Designing a minibinder against a DUF3572 family protein

The target is a DUF3572 family protein from Alphaproteobacteria, or possibly one domain of it. Its binding site is a mostly helical surface that mixes hydrophobic patches with polar and charged side chains.

Target sequence: MDKDRAEIISINCLSFIAADEKYLAGYLNLTGTDIYQLKKNTENPDEMPSILASVLDYLMQNETYLIEFSEVYEVDPTDIQKARRLFPGADLF

Starting binder, 63 residues: QAEEELERKFAEFLRSNDGRDPAPNKAYMRYLIRALSGGSRDEIRFFRRFALLLLDFQLEARQ

A model of the two together, with the target as the first chain:
């Protein structure tokens, strides 16, 4: 998978959860962080890849959210799984 | 310039949501994705900054 496409998909996932209070609250609770810290880490290029990995993981753990994201952003769910492989904590081949 | 265009599109996003749709503002996001597809690095820069504006919006809304 193209690295730039993987980055676009994951950034759009971040926007997807940030645009709805319920999605955002669930993400913050799951990861044990707050919105101020999330913003700081998103602004930090060294932390951003880990943030994007955790956002993809959040969506992939919730089939309903994953399907909704795929419909809105017109992304194949299998491409979301492929994108995850290019971020920290995945087996990059 | 590019920053002014970003702020304008973000303001349009907020107006299109108007708090009546609890899901992500589907129609406007689909419009942005279609309008910006094809420019990989410029597209990444735009959507990264858009996401940061969303986080700022959510931070302020919690106050």
């Amino acid at each position: 998978m193209d690295k730039d496409r993987a980055e676009i998909i994951s950034i759009n996932c971040l926007s997807f959860i940030a645009a709805d209070e319920k999605y955002l609250a669930g993400y913050l609770n799951l990861t044990g962080t707050d919105i101020y810290q999330l913003k700081k880490n998103t602004e930090n290029p060294d932390e951003m890849p880990s943030i994007l990995a955790s956002v993809l993981d959040y969506l992939m753990q919730n089939e309903t959210y994953l399907i909704e994201f795929s419909e809105v952003y017109e992304v194949d769910p299998t491409d979301i799984q492929k994108a995850r492989r290019l971020f920290p904590g995945a087996d990059l081949f | 310039q590019a920053e002014e265009e970003l702020e304008r599109k973000f303001a349009e996003f907020l107006r299109s949501n108007d708090g009546r749709d609890p899901a992500p503002n589907k129609a406007y996001m689909r419009y942005l994705i279609r309008a910006l597809s094809g420019g990989s690095r410029d597209e990444i820069r735009f959507f990264r900054r858009f996401a940061l504006l969303l986080l700022d919006f959510q931070l302020e809304a919690r106050q």

The binder's third helix lies across target I8, L14, A18, I35 and T42, while its second helix meets target E68 and the stretch from E71 to E74. All structures and binding changes here come from a computational model judging predicted interfaces, and none is measured. Each design alters the running best, initially the starting binder, and substitutions always refer to binder residues.

Problem: What does P24→K/F47→Y/F50→I do to the starting binder?

Solution: Predicted binding is stronger, and this becomes the running best. Binder F47 only grazes the target, whereas tyrosine rests against target I8 and N12, perhaps because a ring with a hydroxyl suits that partly polar patch. Position 24 still has no lasting contact and position 50 still skims target S15, but the three effects cannot be separated.

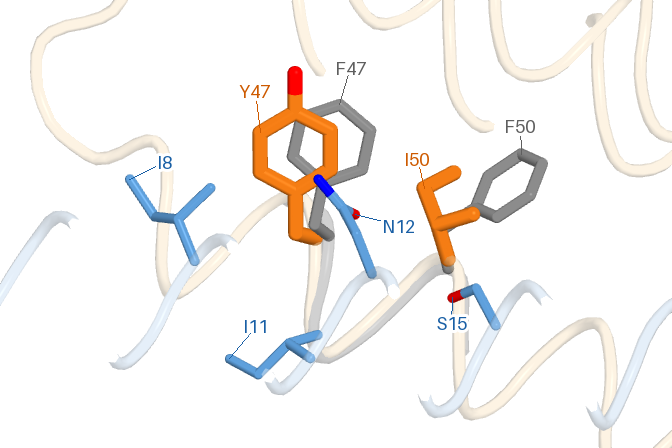
F47→Y/F50→I near target I8, I11, N12 and S15, with old side chains in gray, new ones in orange and target residues in blue. In every panel, a dashed line is a polar contact in that particular model; the discussion ignores those that don't recur across predictions.

Problem: What happens with I33→L/L52→I, which exchanges each residue for its isomer?

Solution: The design is far less likely to bind, by the model, and is dropped. In the running best, binder I33 lies against target Y73, and binder L52 against target T42 and E43. The variant cannot be placed reliably on the target, so there are no new contacts to explain the loss.

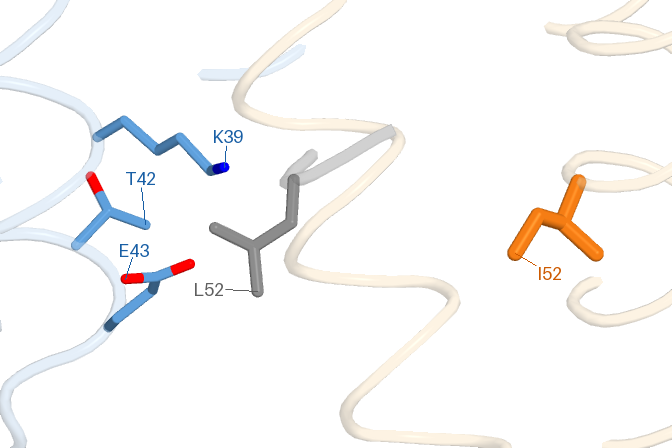
L52→I, overlaid on the earlier design's pose, near target K39, T42 and E43.

Problem: How does N25→M fare on its own?

Solution: It strengthens predicted binding and is kept. Both side chains touch target A19, and the nonpolar methionine is plausibly a better partner for alanine's methyl group. The gain comes even though binder P22 and K26 lose their packing against target D20 and E68, respectively.

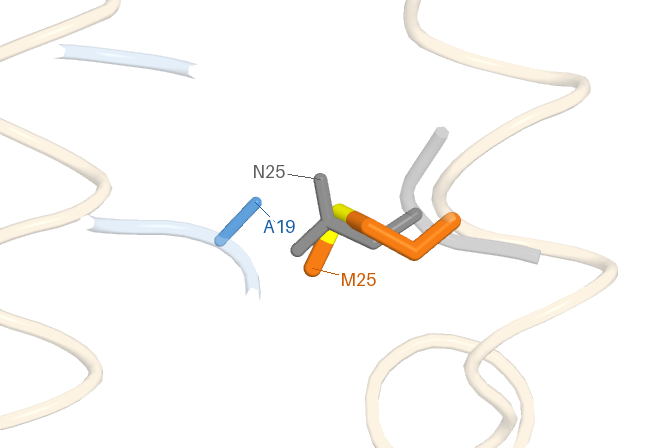
N25→M beside target A19.

Problem: What should we expect from I33→N/L59→I?

Solution: By the model, binding is more likely, so both carry forward. Binder N33 stays against target Y73 and uses its amide to hydrogen-bond with that residue's backbone, which isoleucine's side chain cannot do. Binder I59 retains target I35 and adds Y36. Either substitution could be responsible.

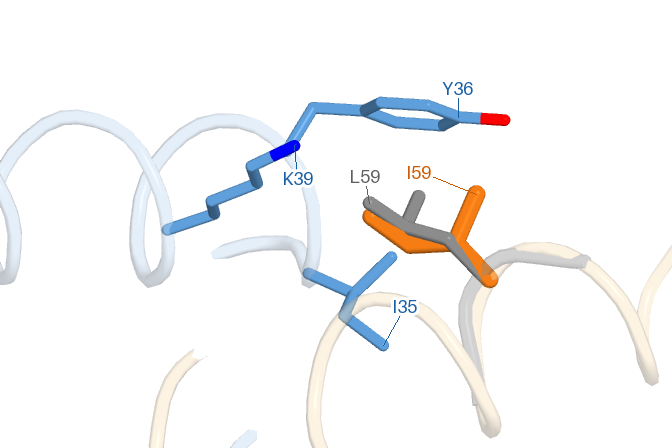
L59→I with target I35, Y36 and K39.

Problem: Where does S40→D/L54→N take us?

Solution: Predicted binding is much weaker, and the running best stands. Binder L54 covers target S15, A18 and A19; asparagine loses S15 and sets a polar group against the alanines, probably a poor match. Binder D40 hardly reaches the target, though its charge may also be unwelcome near target D4.

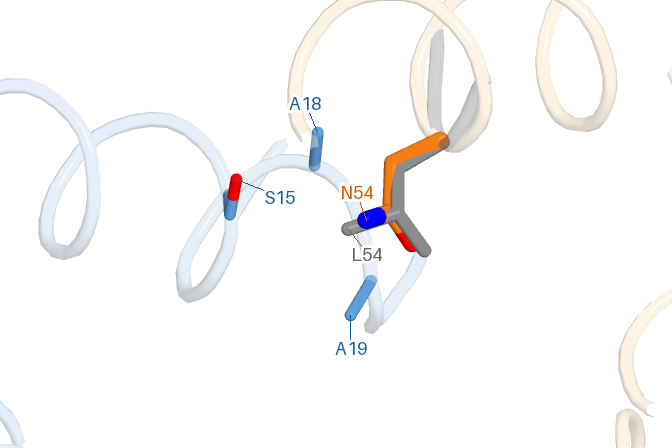
L54→N with target S15, A18 and A19.

Problem: And if we try M29→L/Y47→V?

Solution: We get stronger predicted binding and a new running best. Binder L29 keeps target Y73 but gives up S15 and A19, while binder V47 keeps target I8 and I11 but gives up N12. Elsewhere, binder R30 gains a hydrogen bond to the backbone of target V72, and the backbone of binder A51 bonds to target S15. The more compact side chains may let the helices settle better.

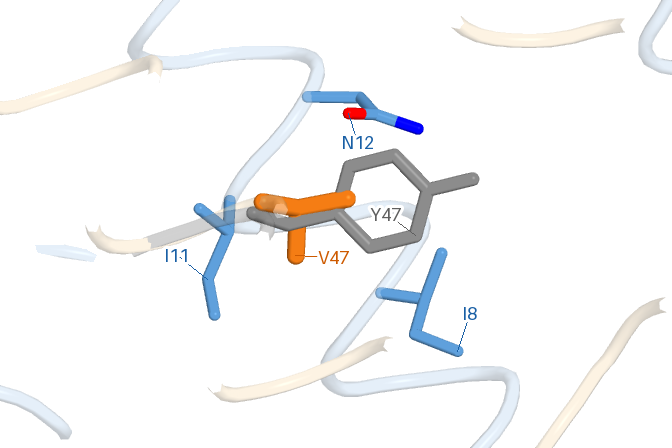
Y47→V with target I8, I11 and N12.

Problem: What follows from N33→I/I59→R?

Solution: The model makes binding far less likely, and neither is kept. Binder I33 still touches target Y73 but forfeits the backbone hydrogen bond. Binder R59 holds target I35 and Y36 yet loses K39, whose positive charge may repel it. Both changes could contribute.

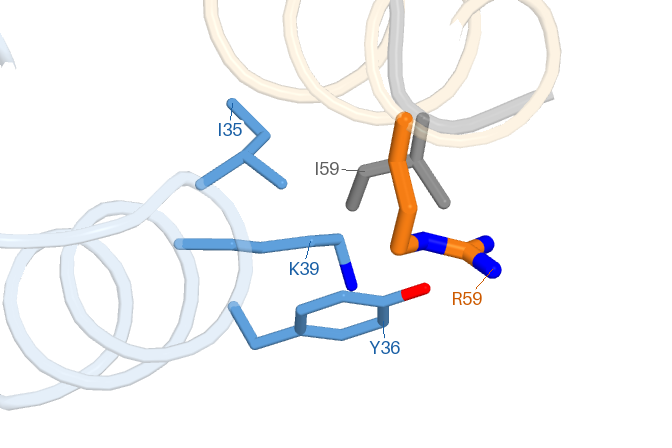
I59→R with target I35, Y36 and K39.

Problem: What is the effect of R62→A?

Solution: Predicted binding is about the same, and the running best retains R62. The arginine leans on target I35, while alanine makes no persistent contact, suggesting that this interaction near the binder's end is worth little.

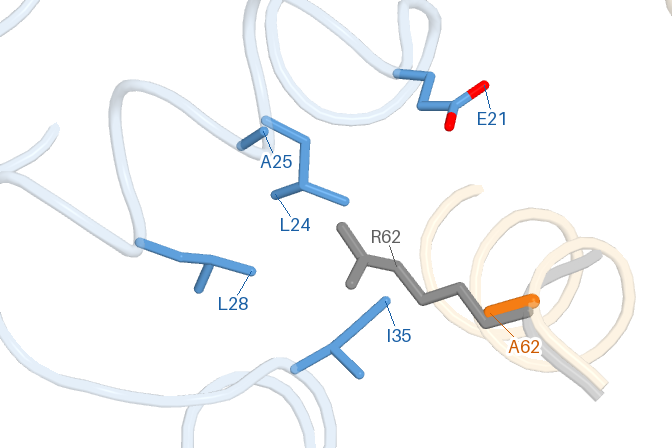
R62→A near target E21, L24, L28 and I35.

Problem: How does L29→S/L55→M compare?

Solution: It weakens predicted binding and is set aside. Binder M55 trades target A18 for L14 and I35. Binder S29 still meets target Y73, but offers the ring less nonpolar surface, and binder R30 loses its bond to the target V72 backbone. Methionine's wider reach apparently does not make up for these losses.

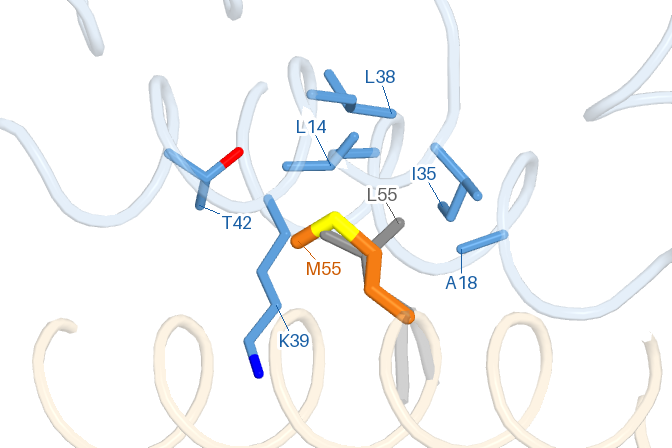
L55→M among target L14, A18, I35, L38, K39 and T42.

Problem: What about L29→F/R62→L?

Solution: This design is less likely to bind, by the model, so the running best is unchanged. Binder F29 adds target S15 and A19 to its Y73 contact, while binder L62 only brushes target I35. Binder R30 loses its hydrogen bonds to the backbone of target E71 and V72. Since position 62 tolerates alanine, the likelier cause is the bulky ring disturbing its neighbor.

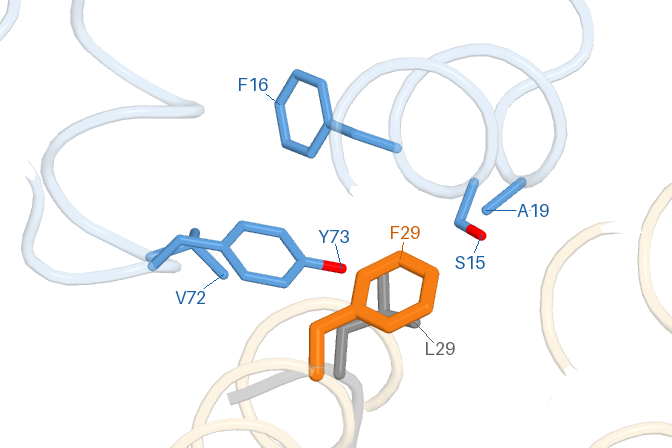
L29→F near target S15, A19, V72 and Y73.

Problem: What comes of E3→L/S40→P?

Solution: Predicted binding is stronger, and both join the running best. Binder S40 merely skims target I8, whereas proline sits against target D4, and binder N33 gains a hydrogen bond to target N12. Proline may steady the start of the third helix. Position 3 has no lasting target contact either way, though an indirect contribution remains possible.

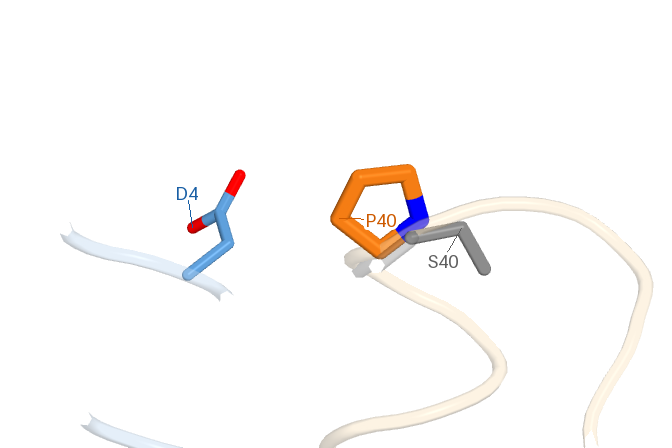
S40→P beside target D4.

Problem: How does the interface respond to K26→L/I50→V?

Solution: Predicted binding hardly moves, and the pair is not adopted. Binder position 26 loses its salt bridge to target E68, keeps V72 and gains F16, so hydrophobic contact may offset the lost charge pairing. Binder V50, like I50, just grazes target S15.

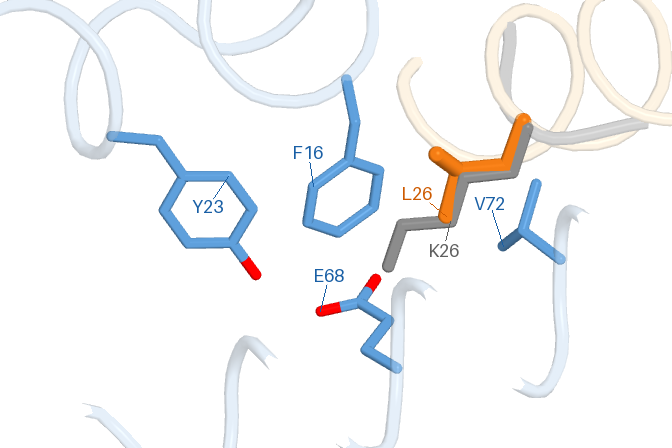
K26→L with target F16, Y23, E68 and V72.

Problem: What does I50→K/A51→D bring?

Solution: Binding is less likely, by the model, and we keep the running best. Binder K50 now hydrogen-bonds to target N12 and S15, and binder D51 bonds to target S15 while staying against L14. However, binder L29 loses target Y73, and binder R30 loses its bond to target V72 and its packing on E74. Replacing a small alanine with a charged group may cost more in crowding and lost hydration than the new bonds repay.

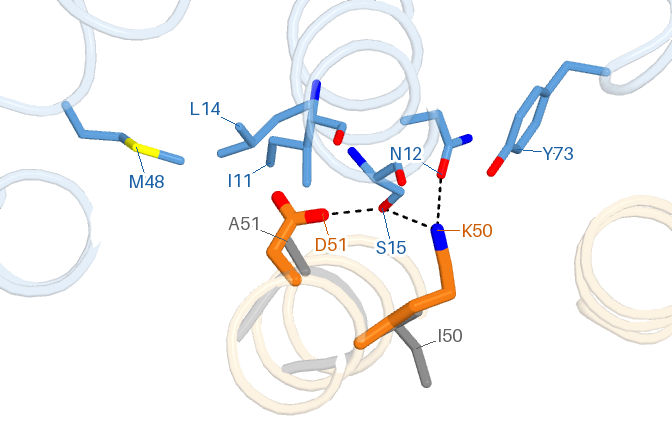
I50→K/A51→D near target I11, N12, L14 and S15.

Problem: Suppose we make K26→L/L54→K/Q63→M: what then?

Solution: Predicted binding is far weaker, and all three are discarded. Binder L26 exchanges target E68 and V72 for F16, and binder M63 lacks glutamine's hydrogen bond to target Y36. Binder K54 loses target S15 and brings a charge toward A18 and A19. Because L26 is tolerated alongside V50, and the N54 design also suffers badly, suspicion falls mainly on position 54.

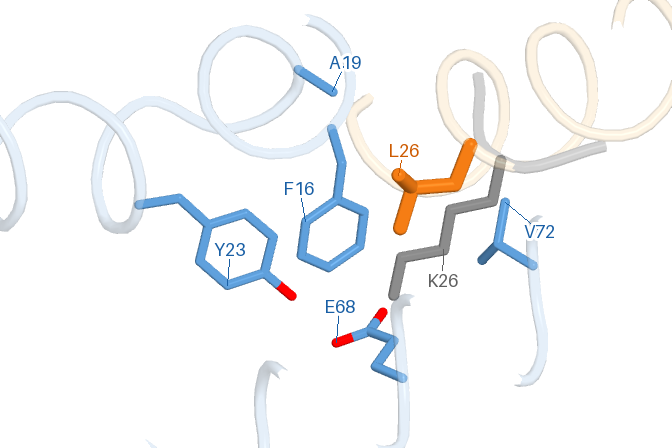
K26→L near target F16, A19, E68 and V72.

Problem: Which way does L29→D/P40→I go?

Solution: The model finds it much less likely to bind, and it is not kept. Binder I40 touches target D4 as proline does. Binder D29 adds a hydrogen bond to target Y73, but binder R30 and N33 lose their bonds to the backbone of target E71 and Y73, respectively. A carboxylate probably suits leucine's place poorly, although losing proline's rigidity may matter too.

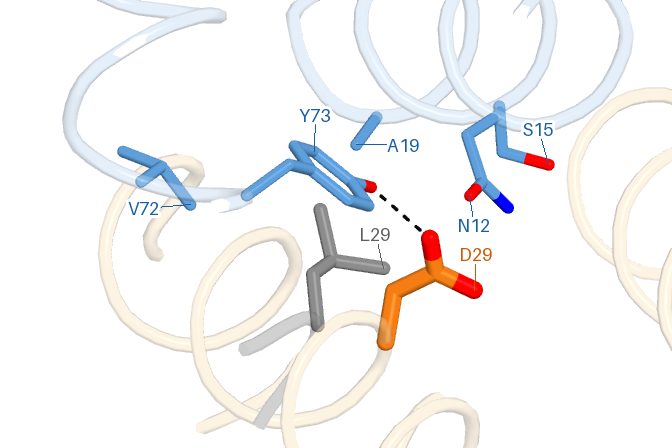
L29→D near target N12, S15, V72 and Y73.

Problem: What does V47→I do by itself?

Solution: Predicted binding is essentially unchanged, so valine stays. Isoleucine touches target I8 as well as I11, while the hydrogen bonds from binder A51 to target S15 and binder Q63 to target Y36 disappear. These changes may cancel, or each may matter little.

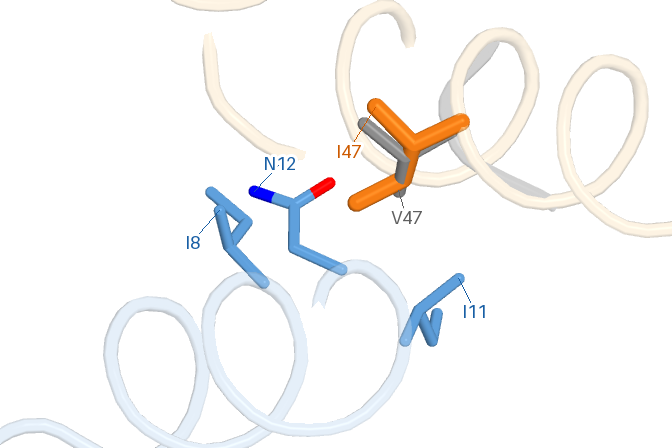
V47→I with target I8, I11 and N12.

The best design overall carries E3→L/P24→K/N25→M/M29→L/I33→N/S40→P/F47→V/F50→I/L59→I. Its predicted binding is far stronger than the starting binder's, and its interface is modelled with confidence.

Final sequence: QALEELERKFAEFLRSNDGRDPAKMKAYLRYLNRALSGGPRDEIRFVRRIALLLLDFQIEARQ

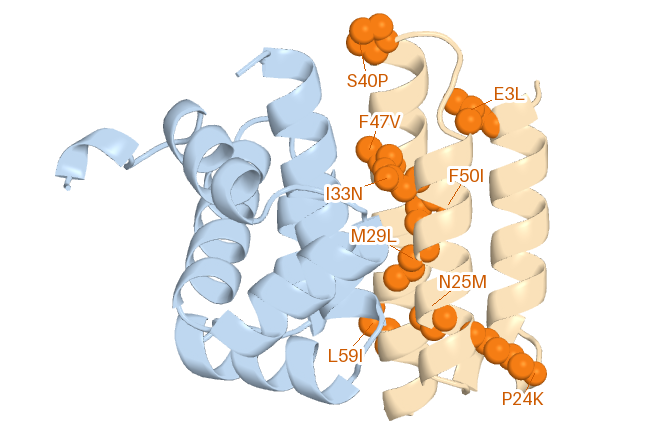
The final complex, with the target in pale blue, the binder in pale orange and side chains that differ from the start as orange spheres.

What, then, does this target want? Along the binder's third helix, the predictions favor a nonpolar face: P40 at target D4, I44 at target I8, valine or isoleucine at 47 against target I11, and a small A51 at target L14. Binder leucines 52, 54 and 55 cover the surface around target A18, A19 and T42, and binder I59 meets target I35 and Y36. Alongside them, binder D56 pairs with target K39 and binder Q58 bonds to the target A18 backbone, though neither is varied here. Binder R62 appears dispensable.

On the second helix, the predictions favor methionine at 25 against target A19, the only gain traced to a single substitution, and leucine at 29 against target Y73. They also favor binder R30 and N33 hydrogen-bonding to the target backbone from E71 to Y73.

The predictions disfavor designs with polar or charged residues at binder positions 29 and 54, a bulky ring at 29, charges at 50 and 51, or arginine at 59, although each warning rests on combined substitutions. Extra contacts do not ensure stronger predicted binding, especially when they come at the expense of the second helix's hydrogen bonds to the target backbone.